The target is a peptidase S24/S26A/S26B/S26C domain-containing protein from Intrasporangiaceae.

Target sequence: MDLDLLHGRRDPLTVALPFALVRVTGASMEPTLRAGDLLLARRGASVRPGDVVLCDLPPDPWGRPRPTAVKRVTGTDPDDPGRWWVESDDPRAGVSSFDPTVGSLPPEAVHARVILRVRCRKWDLRVRRVGPAPARD

Starting nanobody (VHH), numbered sequentially along the chain: QLQLVESGGGLVQAGGSMRLSCAASGFTDIVYMGWHRQAPGKQRELVAKILYGITNYDDSVKGRFTISRDNTKNTVYLQMNSLKVEDTAVYYCAATVRRGGRGSNYWGQGTQVTVSS

This is the structural model for those sequences.
Amino acid sequence: MDLDLLHGRRDPLTVALPFALVRVTGASMEPTLRAGDLLLARRGASVRPGDVVLCDLPPDPWGRPRPTAVKRVTGTDPDDPGRWWVESDDPRAGVSSFDPTVGSLPPEAVHARVILRVRCRKWDLRVRRVGPAPARD
Amino acid sequence: QLQLVESGGGLVQAGGSMRLSCAASGFTDIVYMGWHRQAPGKQRELVAKILYGITNYDDSVKGRFTISRDNTKNTVYLQMNSLKVEDTAVYYCAATVRRGGRGSNYWGQGTQVTVSS
Repeated sequence: MDLDLLHGRRDPLTVALPFALVRVTGASMEPTLRAGDLLLARRGASVRPGDVVLCDLPPDPWGRPRPTAVKRVTGTDPDDPGRWWVESDDPRAGVSSFDPTVGSLPPEAVHARVILRVRCRKWDLRVRRVGPAPARD
Repeated sequence: QLQLVESGGGLVQAGGSMRLSCAASGFTDIVYMGWHRQAPGKQRELVAKILYGITNYDDSVKGRFTISRDNTKNTVYLQMNSLKVEDTAVYYCAATVRRGGRGSNYWGQGTQVTVSS
């Protein structure tokens, strides 16, 4: 189960178009991201291996659109270098490019790079950069 | 040279059981093995997978189907119990082998499972 977007389900806190603000609803990116984390992502940012991204997956096997997902780009597709290979940080959860019904993603399907997460615990509010690549603040 | 060979399909009555096998000949460094199925006129869907040794199931088969892997034979199994008519489909074995930090996907030829009421 991947990220559930704040759009369309309630009055969204819509960030201006170069940025997206989204809430994590699943466990596929644990331990990096946990359900309830709030993510700031830069739309149209260049993407490199190691980055955490917002992406659109192919429809599920029943033809239903999948919600926007949070995944890690681990590189390009070795059989098609123009496409991105994406994975969950928790291999037990969600789908990834290792699933043959998903495969690699075209560049237009990877539409934002996650740059920050905000996590509120009852004793702590933490803002952290996300991913191994250096974030630009 | 790389082959996925499915076996074990056939006709079974609703409520019955069946075990599918998929032998992965010539494969090394397999990180994904899974079963997918395709009913007539529908898209191929995931049934069960093992990714990095961790199992995951489609909700429609949880509690009824069990995936397992025998590393000594490089073979994946799908034990299907309490079969329903809606489980009727061609079942395909799939594997993804690691190449660097990514992978390459392979499919078997499929085996028919028909569940009669």

All structures and outcomes described here were computed, and none was verified by measurement.

## Candidate 1: positions 31 and 105

With Val31 to Met and Asn105 to Met in place, the binder was predicted to engage the target better than the starting design did. Position 31 in CDR1 still lay against target Phe98, and position 105 in CDR3 against target Pro100. Longer nonpolar side chains may have fitted these rings more closely, but neither change could be credited alone. This candidate became the parent.

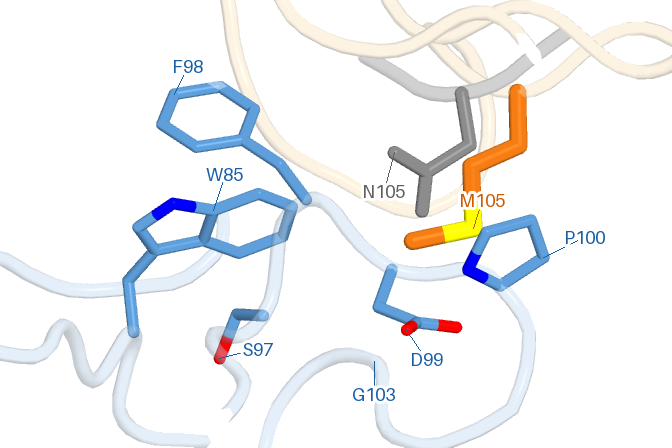
Asn105 to Met, with the old side chain gray, the new one orange, and target residues including Trp85, Phe98 and Pro100 blue. The close-ups each come from a single predicted structure, whose polar contacts are dashed; the text goes by what most predictions agree on, which may be fewer bonds.

## Candidate 2: position 49

Lys49 to Glu versus the parent gave a large predicted binding advantage to the parent. The CDR2 lysine had formed a salt bridge with target Asp99, and the variant could not be placed reliably on the target. Setting one carboxylate opposite another probably turned attraction into repulsion. Lys49 stayed.

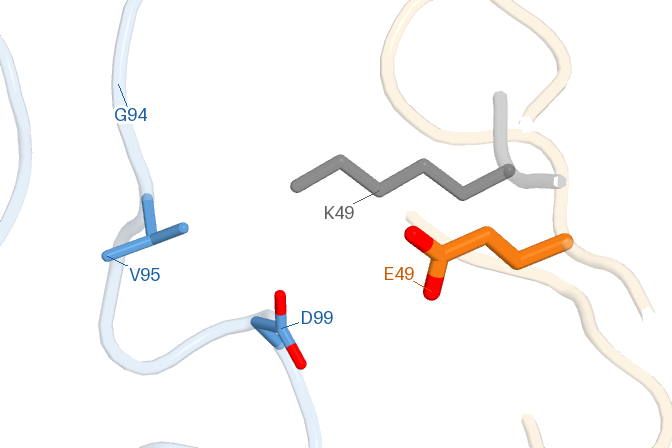
Lys49 to Glu beside target Gly94, Val95 and Asp99.

## Candidate 3: position 101

Engineering Gly101 to Ser into the binder made it a far looser predicted partner than the parent. This CDR3 glycine had no consistent contact with the target, so lost contacts did not explain why the variant lacked a dependable pose. The loop may need a backbone conformation that glycine adopts more easily. The change was dropped.

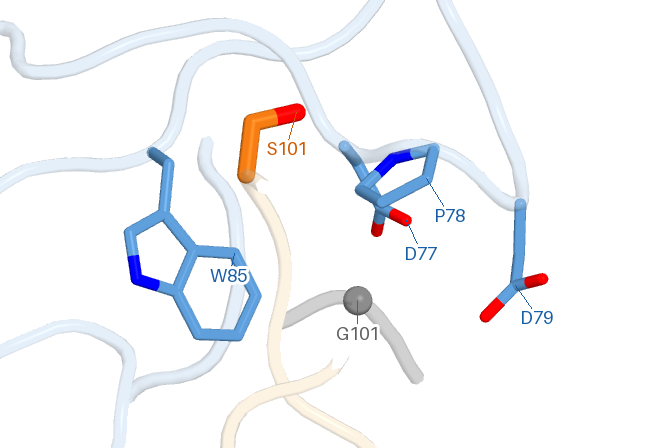
Gly101 to Ser, overlaid on the parent's pose, near target Asp77, Pro78, Asp79 and Trp85.

## Candidate 4: positions 31, 32 and 102

Met31 to Ile, Tyr32 to Phe and Arg102 to Ser yielded a binder expected to grip the target far less firmly than the parent. In the parent, Met31 had rested on target Phe98, Tyr32 had covered target Phe98, Asp99 and Pro100, and Arg102 had only grazed target Trp85. With no trustworthy complex and three simultaneous changes, the loss could not be assigned to any one. The parent stood.

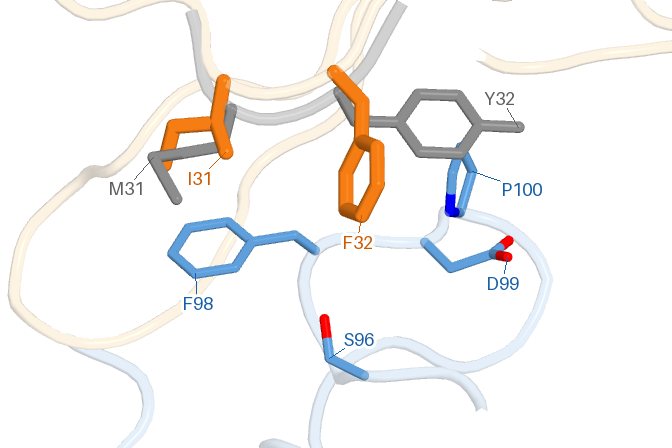
Tyr32 to Phe and Met31 to Ile, overlaid on the parent's pose, with target Ser96, Phe98, Asp99 and Pro100.

## Candidate 5: position 102

Arg102 to Ser alone left the binder's modelled hold tighter than the parent's. Where arginine had merely brushed target Trp85, serine packed against it and hydrogen-bonded to the backbone of target Thr76. The backbone of binder Gly101 also gained a hydrogen bond to target Thr74, and binder Tyr52 met target Ser96.

A smaller side chain probably let CDR3 settle against this target strand. The previous candidate's loss therefore seemed to involve its CDR1 changes, alone or in combination with this one. Ser102 was carried forward.

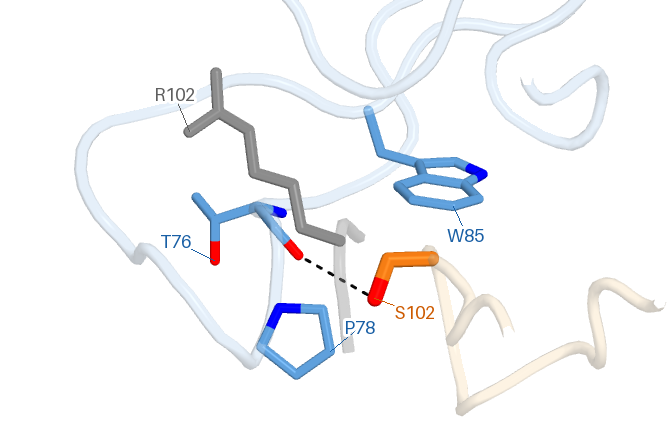
Arg102 to Ser, with the parent overlaid on the new pose, beside target Thr76, Pro78 and Trp85.

## Candidate 6: positions 52, 98 and 102

Against the parent, Tyr52 to Gln, Arg98 to Trp and Ser102 to Leu together lost heavily on predicted binding. Binder Tyr52 had hydrogen-bonded to target Glu87 and Ser96 while leaning on target Pro91 and Ser96. Binder Arg98 had paired with target Glu87 and lain against target Phe98, and Ser102 had held the binder to target Thr76 and Trp85. No convincing pose emerged to show which disturbance mattered, and all three changes were discarded.

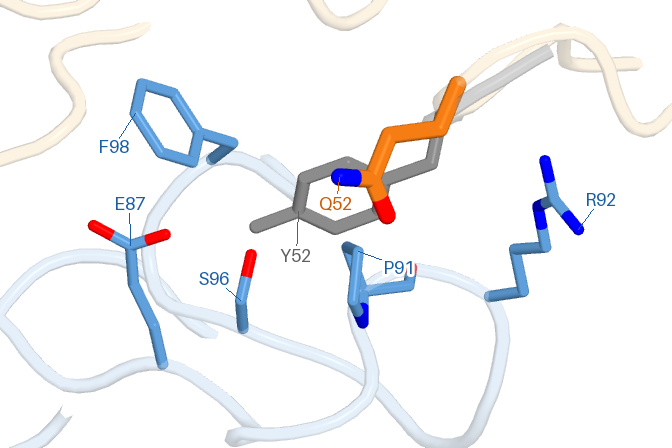
Tyr52 to Gln, overlaid on the parent's pose, among target Glu87, Pro91, Arg92, Ser96 and Phe98.

## Candidate 7: position 104

With Ser104 to Lys in place, the target was predicted to be engaged about as well as by the parent. The serine had made only glancing contact with target Pro78 and Trp85, whereas lysine reached target Asp79 to form a salt bridge. Meanwhile, binder Tyr52 lost its packing against target Ser96. These effects may have cancelled, or the ion pair may barely have repaid the cost of shedding water. Ser104 remained.

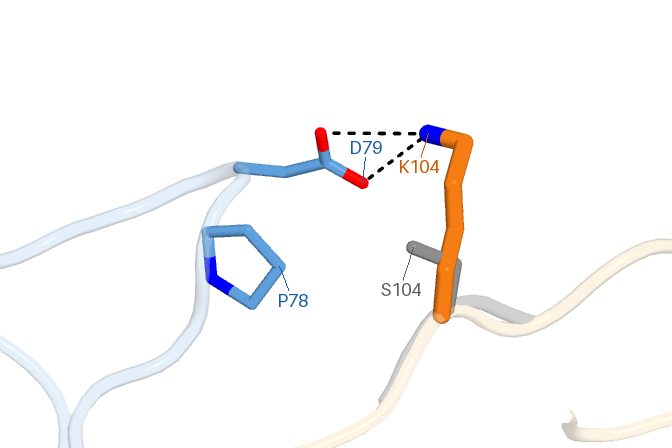
Ser104 to Lys beside target Pro78 and Asp79.

## Candidate 8: position 105

Met105 to Asn versus the parent gave the predicted binding advantage to the variant. Asparagine, the starting residue, kept the packing against target Pro100 and added a hydrogen bond to the backbone of target Ser97, which suggested that an amide suited this spot better than a nonpolar chain.

Elsewhere, binder Leu51 and Tyr52 gained contact with target Phe98, and binder Ala94 with target Pro100. Binder Tyr52 let go of target Ser96, and binder Asp58 lost a hydrogen bond to target Trp62. The first candidate's gain may thus have come from Met31, or depended on the loop as it then was. Asn105 was carried forward.

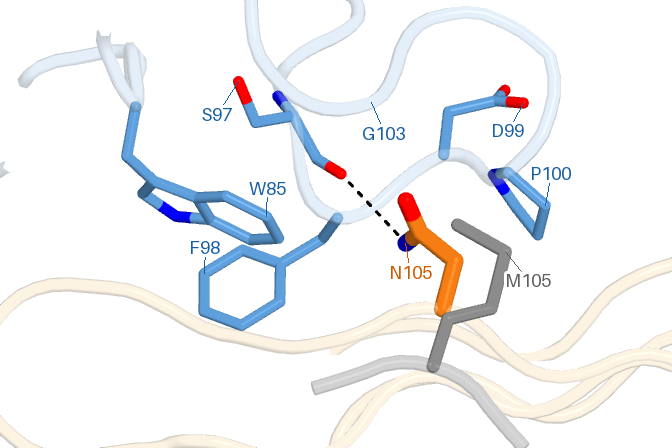
Met105 to Asn among target Trp85, Ser97, Phe98, Asp99 and Pro100.

## Candidate 9: position 103

Building Gly103 to Met into the binder made it a much looser computed partner than the parent. The glycine had skimmed target Asp77, Pro78 and Trp85, and the variant had no well-defined binding mode. A long side chain may have crowded this close approach or distorted the glycine-rich loop. The binder kept Gly103.

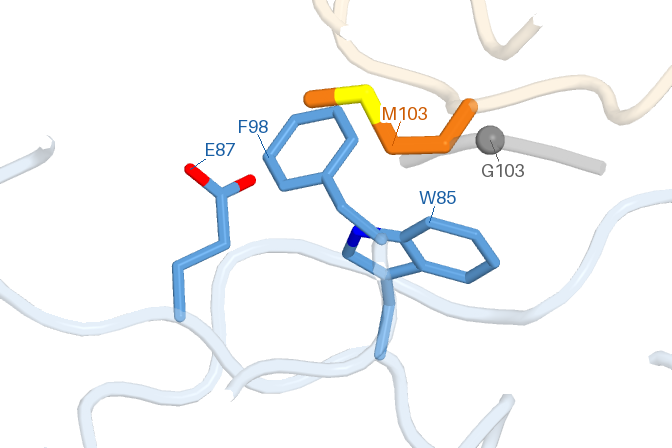
Gly103 to Met with target Trp85, Glu87 and Phe98.

## Candidate 10: positions 31, 96 and 102

Met31 to Val, Thr96 to Ser and Ser102 to Gly yielded a binder predicted to grip more firmly than the parent. Val31 stayed on target Phe98. Binder Ser96 kept threonine's packing against target Phe98 and the hydrogen bond to its backbone, but gave up target Trp85. Gly102 lost serine's hydrogen bond and only lightly touched target Thr74, Gly75, Thr76 and Trp85.

The gains lay nearby. Binder Gly103 formed a backbone-to-backbone hydrogen bond with target Thr76, while binder Ser104 and Tyr106 hydrogen-bonded to target Asp77 and Asp79, respectively. A trimmer CDR3 may have seated more closely, although no single change was isolated. All three passed into the new parent.

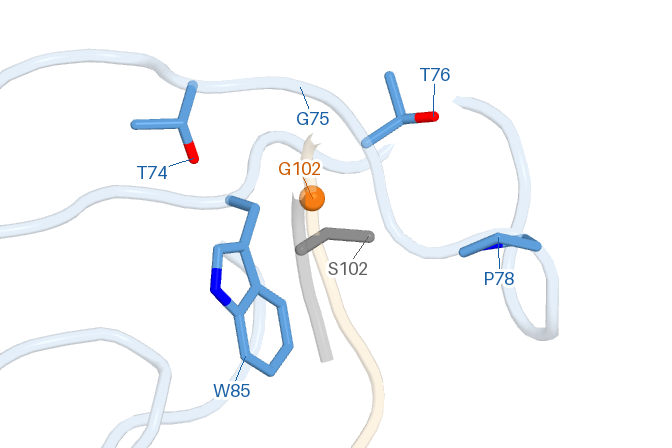
Ser102 to Gly alongside target Thr74, Gly75, Thr76, Pro78 and Trp85.

## Candidate 11: position 54

Ile54 to Thr left the binder's predicted hold about as it was in the parent. The CDR2 isoleucine had rested against target Arg92, while the smaller, more polar threonine made no persistent contact. That packing apparently contributed little. Ile54 was retained.

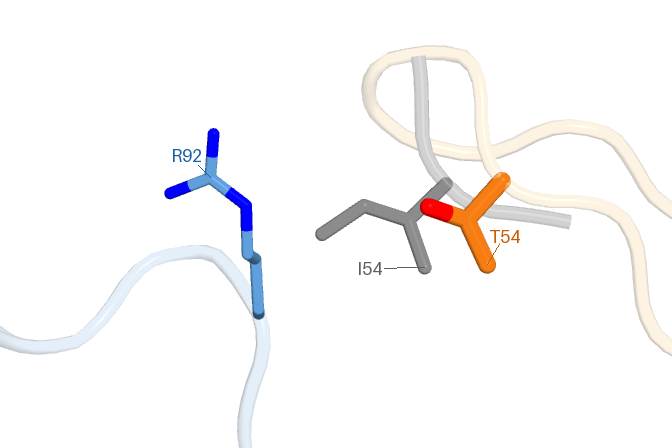
Ile54 to Thr beside target Arg92.

## Candidate 12: position 104

Against the parent, Ser104 to Trp lost by a wide margin on modelled binding. The serine had hydrogen-bonded to target Asp77, and the variant's placement was too uncertain to interpret. Since flexible lysine had been tolerated here in an earlier parent, the rigid bulk of the indole seemed a likelier problem than length. The change was rejected.

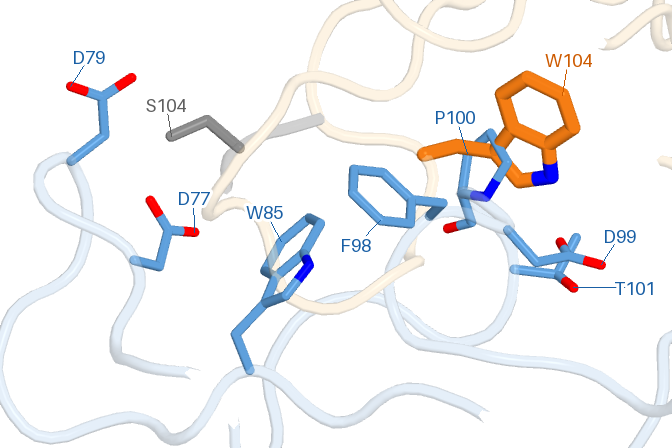
Ser104 to Trp, overlaid on the parent's pose, with target residues including Asp77, Asp79, Trp85 and Pro100.

## Candidate 13: position 98

With Arg98 to Trp in place, the binder was expected to engage the target about as well as the parent did. Arginine had formed a salt bridge with target Glu87 and packed against target Phe98, but sat near the like charge of target Arg136. Tryptophan lay against target Thr74, Trp85, Phe98 and Arg136.

Binder Glu45 gained contact with target Pro61, binder Ile54 replaced Tyr52 against target Pro91, and binder Gly101 made a backbone-to-backbone hydrogen bond with target Thr76. However, binder Arg99 lost both target Pro78 and its salt bridge to target Asp79. Broader packing and relief of repulsion plausibly balanced the lost ion pairs. Arg98 stayed, though its replacement now looked unlikely to explain the sixth candidate's loss alone.

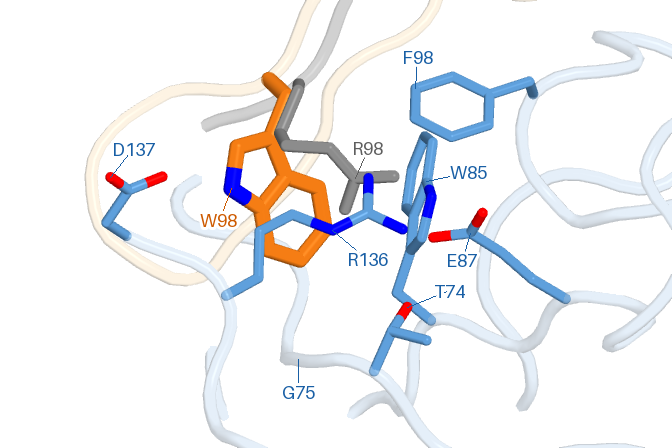
Arg98 to Trp among target Thr74, Trp85, Glu87, Phe98 and Arg136.

## Candidate 14: position 97

Val97 to Ile versus the parent was roughly a tie in predicted binding. Both side chains scarcely reached target Trp85 and Phe98, so the extra methylene presumably had little to pack against. Val97 was kept.

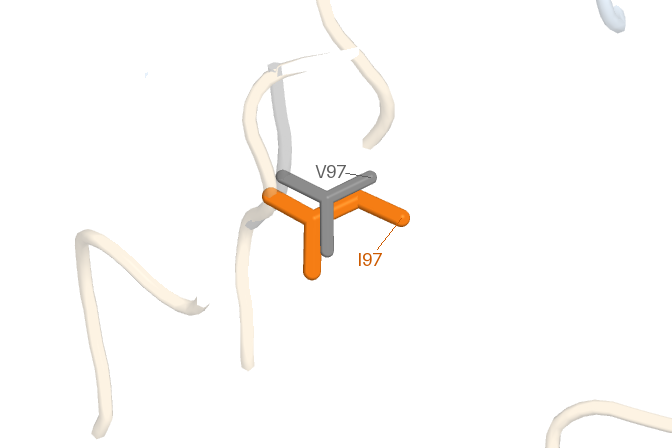
Val97 to Ile, with no target residue near enough to be drawn.

## Candidate 15: position 32

Against the parent, Tyr32 to Phe essentially tied on computed binding. Either ring covered target Phe98, Asp99 and Pro100, and binder Trp107 gained contact with target Thr101. The hydroxyl therefore seemed dispensable. This pointed to Ile31, or the combination of changes, behind the fourth candidate's loss, although the parent had since changed. Tyr32 stayed.

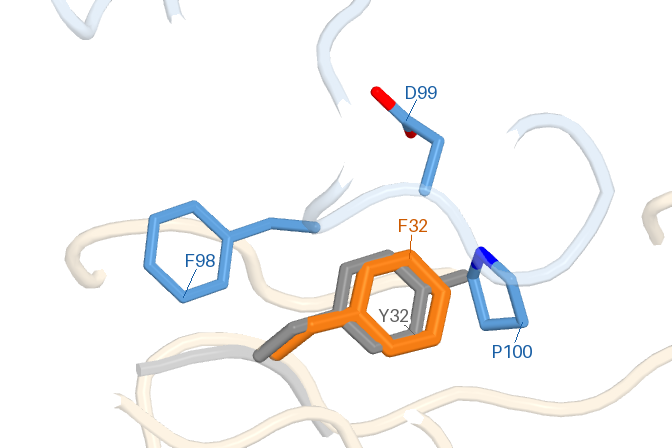
Tyr32 to Phe against target Phe98, Asp99 and Pro100.

## The resulting design

The best design overall was candidate 10, with a confidently modelled interface and far better predicted binding than the start. Because positions 31 and 105 had reverted, its only net changes were Thr96 to Ser and Arg102 to Gly.

Final sequence: QLQLVESGGGLVQAGGSMRLSCAASGFTDIVYMGWHRQAPGKQRELVAKILYGITNYDDSVKGRFTISRDNTKNTVYLQMNSLKVEDTAVYYCAASVRRGGGGSNYWGQGTQVTVSS

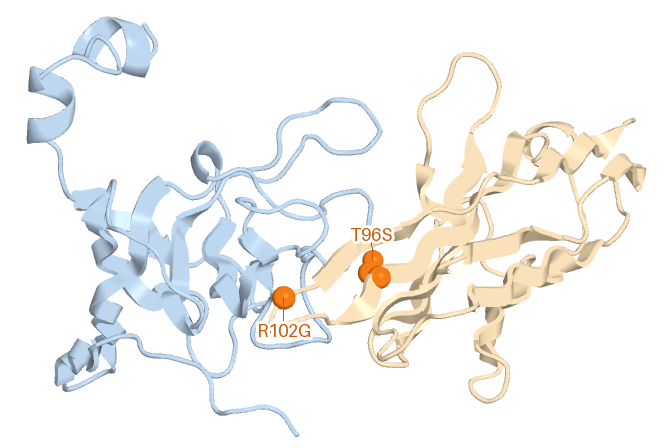
The whole final complex, with the target pale blue, the binder pale orange, and the changes Thr96 to Ser and Arg102 to Gly marked by orange spheres.

## What the target wants

The predictions favored nonpolar cover for target Phe98 and Pro100, supplied by binder Val31, Tyr52, Ala94, Trp107 and an aromatic ring at position 32. Beside these, small polar side chains, binder Ser96 and Asn105, hydrogen-bonded to the backbone of the same target loop.

They also favored a compact CDR3, with glycines at positions 101 to 103 bringing its backbone against target Thr74 to Thr76. Binder Arg99, Ser104 and Tyr106 offered positive charge or hydrogen bonds to target Asp77 and Asp79. Binder position 98 accepted either arginine's salt bridge or tryptophan's packing, and positions 54 and 97 tolerated modest changes.

The changes to avoid, as modelled, were serine at binder position 101, methionine at 103, a bulky ring at 104, and an acid in place of Lys49 near target Asp99.